# Nanobody variants against ribonuclease P protein component 2

The target is ribonuclease P protein component 2 from Natronomonas pharaonis: MKHLPKHLRPRWRYLAVGLESWPDADIDRRAFQRELWFAAQNLIGDAGSAALDGSVLHFRFEDGDGEAVIRARRGEVDALRAVLATLSTVDGHPLGVVVRGVSGTVRACEEKYIRGPQEGTEERTVAFAGADRPAVVRNDRVTVELSGGPVGATALDIRDN

Our starting nanobody, numbered sequentially and not by an antibody scheme, is: EVQLVESGGGLVQPGRSLTLSCAASGSPFESYQMGWYRQAPGKQRELVAAIIDDLIYIADSVKGRFTISRDNAKNSIYLQMNSLRPEDTALYYCARGSGGSFYFKYWGQGTQVTVSS

Co-folded model of the target and the binder:
Amino acid sequence: MKHLPKHLRPRWRYLAVGLESWPDADIDRRAFQRELWFAAQNLIGDAGSAALDGSVLHFRFEDGDGEAVIRARRGEVDALRAVLATLSTVDGHPLGVVVRGVSGTVRACEEKYIRGPQEGTEERTVAFAGADRPAVVRNDRVTVELSGGPVGATALDIRDN
Amino acid sequence: EVQLVESGGGLVQPGRSLTLSCAASGSPFESYQMGWYRQAPGKQRELVAAIIDDLIYIADSVKGRFTISRDNAKNSIYLQMNSLRPEDTALYYCARGSGGSFYFKYWGQGTQVTVSS
């Protein structure tokens, strides 16, 4: 959209999101964008997706932990939050998404929510899949040890013991 | 400027096949999502099939009958429609995304498919 008859300028908001999955999950930007496409289409349809006008601007994911910056039109932040809330898997890996904050510029978003201090790491035992299992907790994110290797979980998938 | 030109529509009898084509121009083709939508009179536009990066989506209503493919050398996508039914009658649109986005930004004018006994 290059020009509006009323000379309305698009106003943007930038959401910083934290991403969590299994420590060995291989989630790349392309897969994340693909799942966002399907999530938006399913929740708000073609018209809602066009109004949202969303784009992934930054993406990093390593060792089960990552972050992204997503742009949406002003007034559409709640719609983007709703789309993000429906994400539960990417390429068969569970995905936890937490909105860290919203800013009016990419630079402010990155400085405040992407380059800021990370939460500490904690090891503990949690209940997961019907059993107590060793886990590592980081940034409200839980990695649970299983016989086949570590698996990721969100805070919504577990309860504190 | 991105332009999308659909072709291959027409009148066919139930049970027959058609292949729709969409030729795209503009920026490099393989970096974008593309798909086919359709709109029957009085109904909302619906997604029929899409190629999102390397994944193929086919709507449940046409699964097993329609397939989508892409030819990057010709900057084109195709919708193969087999076992056509009267309810497949619609204006079929080609759509394309842009880099980084997670919605289809560009649309063609559509090609009419009419399935009538």

Every structure and outcome here comes from a model's predictions, and none from an experiment.

## Round 1: I52Y

We begin in the binder's CDR2 with I52Y, and the variant is more likely to bind than the start, by the model. With isoleucine here, the nanobody cannot be placed on the target with any confidence. With tyrosine it can, and the new ring lies against R34 and W37 on a target helix. A broad aromatic face probably suits both the tryptophan ring and the long arm of the arginine. We carry I52Y forward as the best design so far.

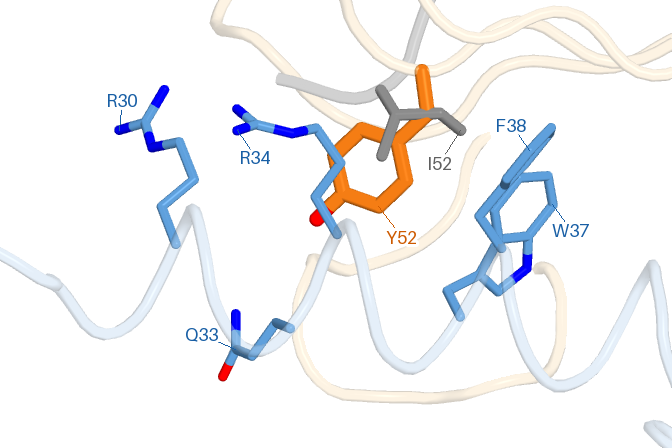
I52Y is shown with the old side chain in gray, the new one in orange, and target residues R30, Q33, R34, W37 and F38 in blue. Here and below, any dashes link polar atoms that lie close in one sampled model; some don't hold up in repeat predictions, and the text doesn't count them.

## Round 2: E30Y

Next comes a tyrosine in CDR1, E30Y, which is expected to leave affinity about where it is. The glutamate only grazes target R30, and the tyrosine finds no lasting partner. An aromatic ring apparently adds little without a surface to rest on, so we keep E30.

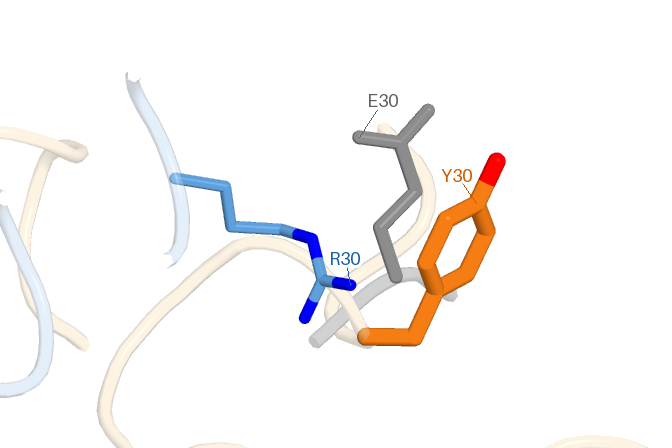
Here is E30Y, drawn with target R30.

## Round 3: L55E/S101D

Now take two mutations together, L55E/S101D, in CDR2 and CDR3. The pair is expected to reduce affinity. In the best design so far, binder L55 rests against target R34 and F38, while binder S101 hydrogen bonds to S55 on a target strand. With both acids in place, the model no longer settles on a binding arrangement. Either charge could be responsible, and we keep neither.

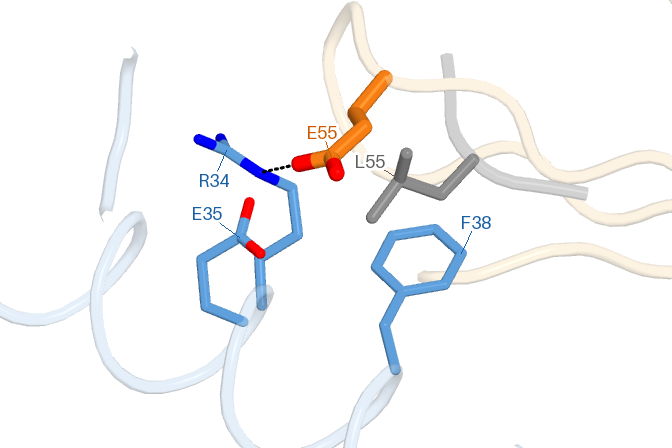
This view shows L55E with target R34, E35 and F38.

## Round 4: L55V/S101H

At the same two positions, L55V/S101H makes the nanobody less likely to bind, by the model. Valine is hydrophobic but shorter than leucine, so it may not reach target R34 and F38. Histidine is much bulkier than serine and may not fit where the hydrogen bond to target S55 forms. These are guesses, because the variant's placement is unreliable and the two mutations arrive together. L55 and S101 stay.

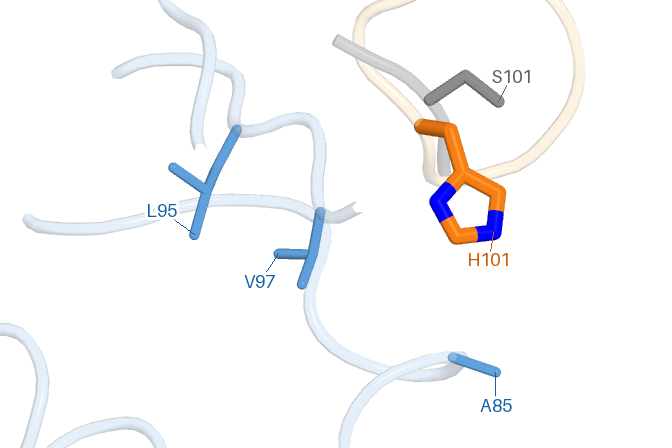
S101H appears with target A85, L95 and V97, with the old binder laid onto the new pose.

## Round 5: G100L

One step along CDR3, G100L is expected to lower affinity. The glycine makes a backbone-to-backbone hydrogen bond with V56 on the target strand, and the leucine variant has no dependable docking. Leucine has the backbone atoms needed for that bond, so perhaps its branched side chain fits poorly or shifts the loop. That alone does not tell us whether other side chains could fit. We go on with glycine.

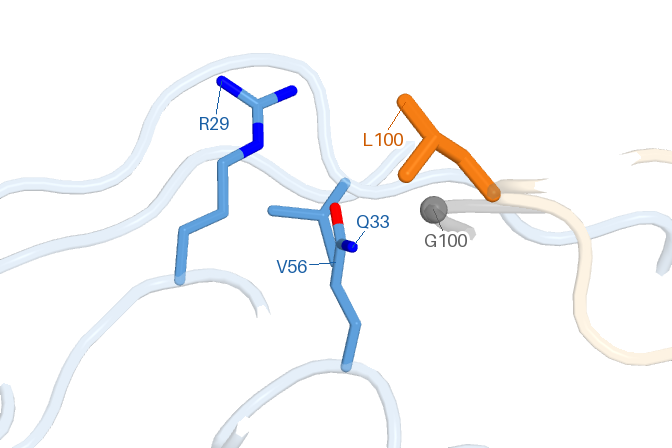
G100L is drawn among target R29, Q33 and V56.

## Round 6: Y57S

Back in CDR2, Y57S leaves the design less likely to bind, by the model. Binder Y57 merely brushes target F38, yet with serine the whole arrangement becomes uncertain. So light a contact does not really explain the loss, though the ring may help support its own loop. We retain the tyrosine.

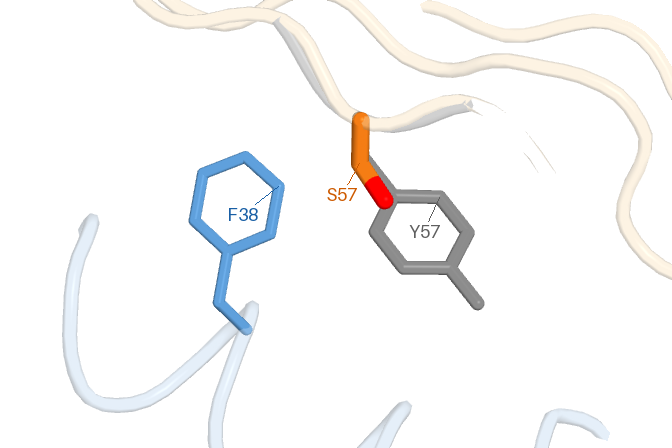
Y57S is shown with target F38, after overlaying the old binder on the new pose.

## Round 7: Y52E

With Y52E, we expect reduced affinity compared with the best design so far. The ring that lies against target R34 and W37 is gone, and the model cannot place the variant confidently. You might imagine glutamate pairing with that arginine, but the result suggests that an opposite charge is no substitute for aromatic packing here. Y52 remains.

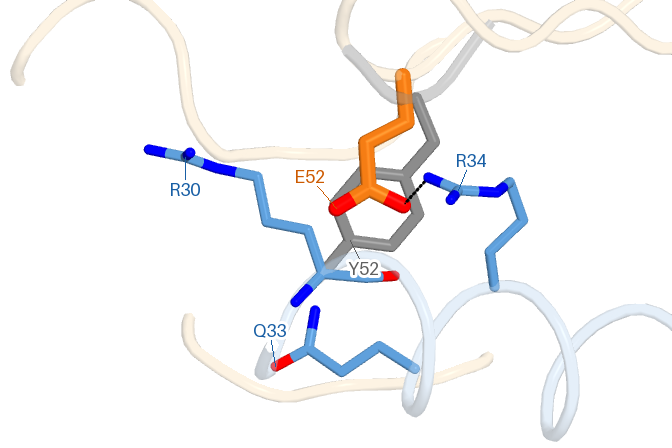
Y52E appears with target R30, Q33 and R34, the old binder superimposed on the new pose.

## Round 8: Y52R

What about a positive charge, Y52R? By the model, this variant is about as likely to bind as the best design so far. However, the nanobody now sits differently, and R52 leans on target W22 in place of R34 and W37. The tie therefore does not show that arginine can do the tyrosine's job on the helix. We stay with tyrosine.

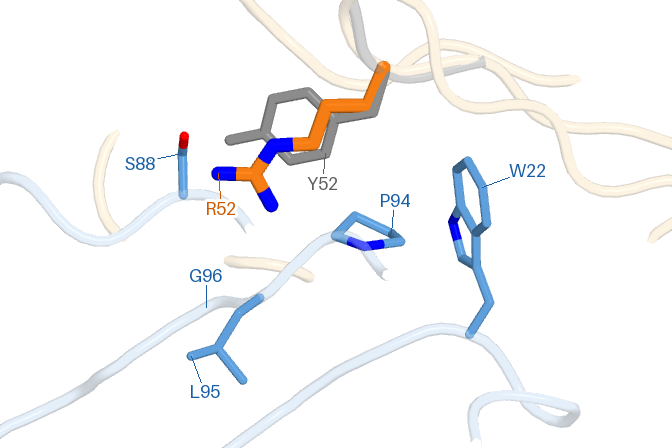
With the old binder laid onto the new pose, Y52R is shown with target W22, S88, P94, L95 and G96.

## Round 9: G100L/S101N

In CDR3, the combination G100L/S101N is expected to reduce affinity. The original residues hydrogen bond to neighbors on the target strand, G100 to V56 and S101 to S55, and the double mutant has no trustworthy placement. Since G100L is already unfavorable alone, we learn only that asparagine does not rescue it. Both mutations are set aside.

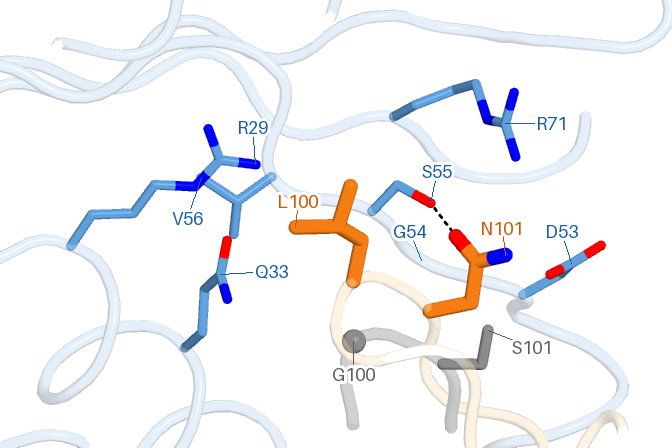
G100L/S101N is drawn with target R29, Q33, D53, G54, S55, V56 and R71.

## Round 10: D53E

D53E lengthens a CDR2 side chain by one carbon, and the model makes the result less likely to bind. Binder D53 lies against target R34 and forms a salt bridge with it. Glutamate keeps the charge, yet confidence in the docking is lost. Presumably reach and geometry matter here as well as charge, so the aspartate stays.

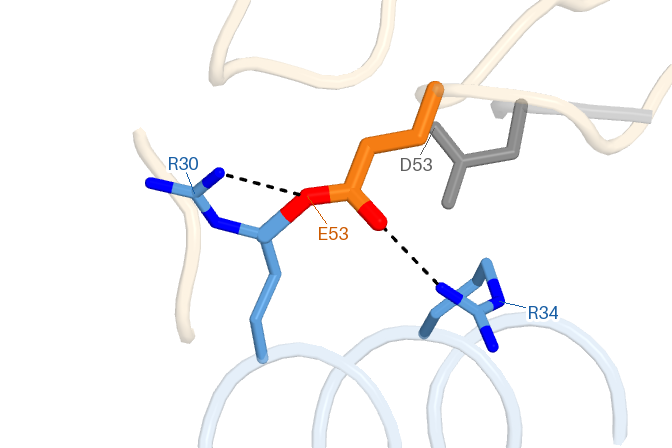
Here is D53E with target R30 and R34.

## Round 11: Y52Q

The next mutation, Y52Q, is expected to reduce affinity by a large margin. The tyrosine's packing against target R34 and W37 is removed, and no clear arrangement replaces it. Glutamine is neutral, so the loss with glutamate is unlikely to be purely about negative charge. The missing ring is the simpler explanation, although the contacts do not say why glutamine costs so much. We keep Y52.

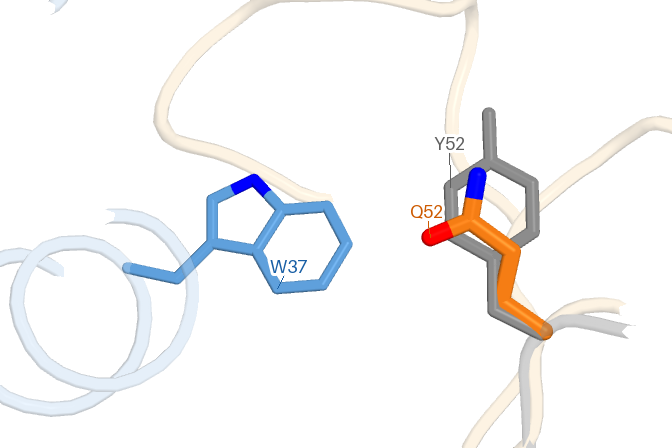
Y52Q is shown with target W37, the old binder overlaid on the new pose.

## Round 12: S31N/F104M

S31N/F104M alters CDR1 and CDR3 together, and expected affinity is essentially unchanged. Where serine hardly reaches target R30, N31 rests against it and forms a hydrogen bond. M104 lies on target W37, as the phenylalanine does.

Elsewhere, binder R45 gains a salt bridge to target D46, binder L47 meets target Q41, and binder Y57 settles against target F38. Meanwhile, binder Y52 loses its contact with target W37. The gains and the loss may offset each other, a reminder that added contacts need not improve a design. Neither mutation goes forward.

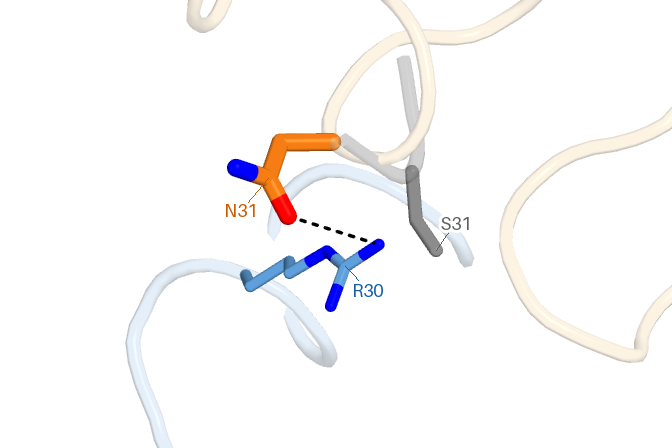
This close-up shows S31N and target R30.

## Round 13: L55F

With L55F in CDR2, binding becomes less likely, by the model. Leucine fits against target R34 and F38, whereas the phenylalanine variant cannot be docked reliably. This time position 55 changes alone, so we can attribute the loss to it. Hydrophobicity is apparently not enough, and the larger, rigid ring may be the wrong shape for the space. Leucine is retained.

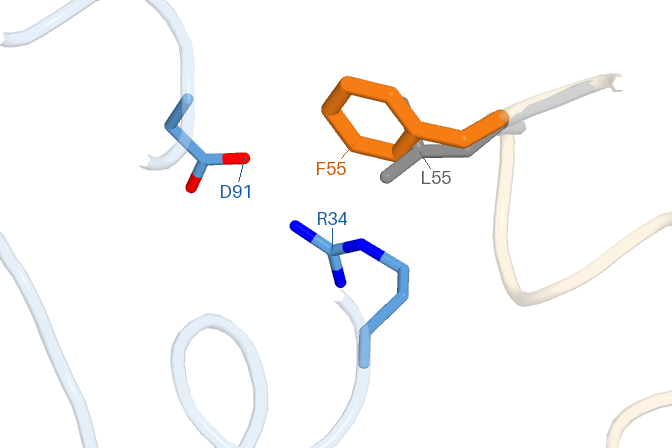
L55F appears with target R34 and D91, the old binder superimposed on the new pose.

## Round 14: S31E

In CDR1, S31E is expected to enhance affinity slightly. Both serine and glutamate make only glancing contact with target R30, so no new bond accounts for the difference. A loose attraction between the acid and the arginine is plausible, and would fit the small effect. S31E joins I52Y in the best design so far.

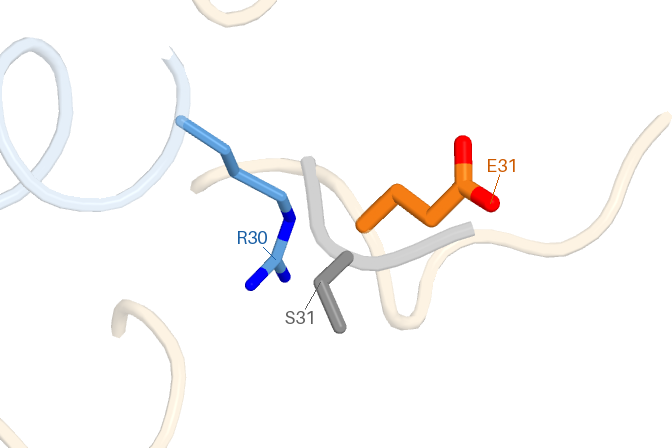
S31E is drawn with target R30.

## Round 15: Y52F/G100R

Now we pair CDR2 and CDR3 in Y52F/G100R, and this design is more likely to bind, by the model. F52 keeps the contacts with target R34 and W37 and adds F38, so the tyrosine's hydroxyl seems dispensable. R100 preserves the backbone-to-backbone bond with target V56, lies against target R29 and V56, and hydrogen bonds to the backbone of target V56 and L57. It also brings its positive charge close to R29, which the design apparently tolerates.

So position 100 can hold a large residue. Unlike leucine, arginine has a slender stem and a tip that donates hydrogen bonds, which may suit the exposed strand.

Around these mutations, binder L47 moves from target D46 to W37, and binder G99 and S101 gain backbone hydrogen bonds to target Q33. Binder E30 loses a backbone hydrogen bond to target R30, and the binder's own Q33 comes off target W37. Neither mutation is tested alone, so the credit belongs to the pair, and we carry both forward.

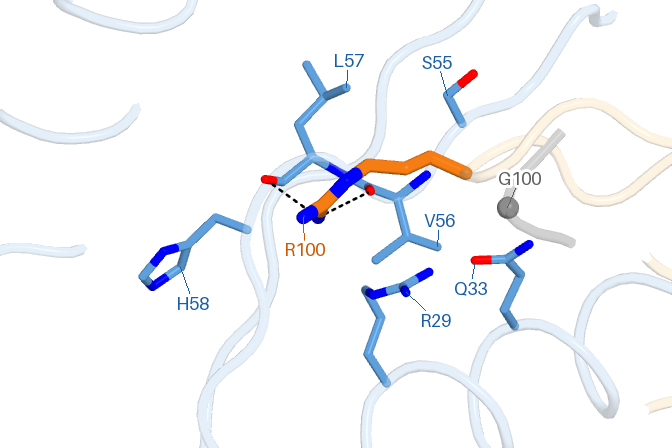
G100R is shown among target R29, Q33, S55, V56, L57 and H58.

## Round 16: L55E/Y57N

Within CDR2, L55E/Y57N is expected to reduce affinity. In the best design so far, binder L55 rests on target R34. E55 touches both R34 and F38 and makes a salt bridge with R34, but it also comes close to the target acids E35 and D91. Binder N57 still meets target F38, though without an aromatic ring.

Elsewhere, binder E31 gains packing and a salt bridge with target R30, and binder Q33 returns to target W37. In exchange, binder Y37 loses its packing against target D46, binder L47 leaves target W37, and binder G99 loses its backbone bond to target Q33. Repulsion between acids, the missing ring or these shifts could outweigh the new salt bridges, and we cannot separate them. We keep neither mutation.

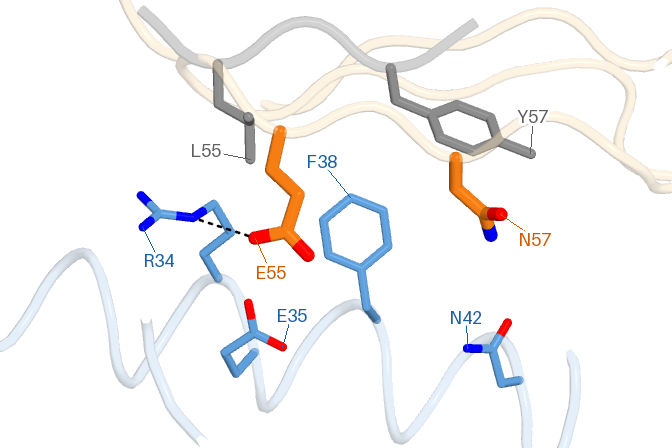
L55E/Y57N is drawn with target R34, E35, F38 and N42.

## The resulting design and what the target wants

The best design overall is S31E/I52F/G100R relative to the start: EVQLVESGGGLVQPGRSLTLSCAASGSPFEEYQMGWYRQAPGKQRELVAAIFDDLIYIADSVKGRFTISRDNAKNSIYLQMNSLRPEDTALYYCARGSGRSFYFKYWGQGTQVTVSS

By the model, it is far more likely to bind than the starting nanobody, although its predicted interface is only moderately confident.

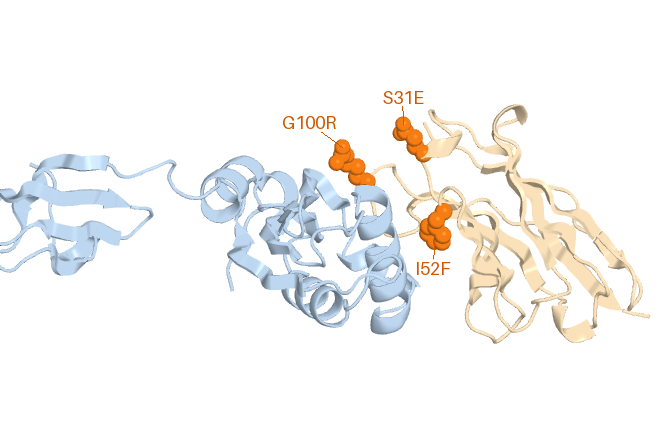
The whole complex shows the target in pale blue and the binder in pale orange, with the side chains of S31E/I52F/G100R as orange spheres.

So what do the predictions favor? On the target helix bearing R34, W37 and F38, they favor aromatic and hydrophobic side chains. Binder position 52 does best with a ring, and phenylalanine reaches all three residues. Around it, binder L55 covers R34, Y57 covers F38, and L47 and F104 meet W37.

Along the target strand, they favor a CDR3 that bonds to the backbone. Binder R100, favored together with F52, engages target V56 and L57. Binder F102 pairs its backbone with target G54 and nestles among hydrophobic target residues including L36, W37, L52, I70 and L80. Binder Y103 hydrogen bonds to target D53, and the binder's framework Y37 to target D46. F102, Y103 and Y37 are never varied, so their importance is inferred from the structure alone.

Near target R30, the predictions favor acids: aspartate at binder position 53, which ends up in a salt bridge with that arginine, and, slightly, glutamate at 31.

They argue against glutamate or glutamine at binder position 52, a longer acid at 53, phenylalanine at 55, serine at 57 and leucine at 100. Every pair that alters L55 or S101 also fares worse, though the blame there is unresolved. Overall, the predictions favor keeping the helix covered with well-fitting hydrophobic groups and the strand hydrogen bonded, and adding charge only where it preserves both.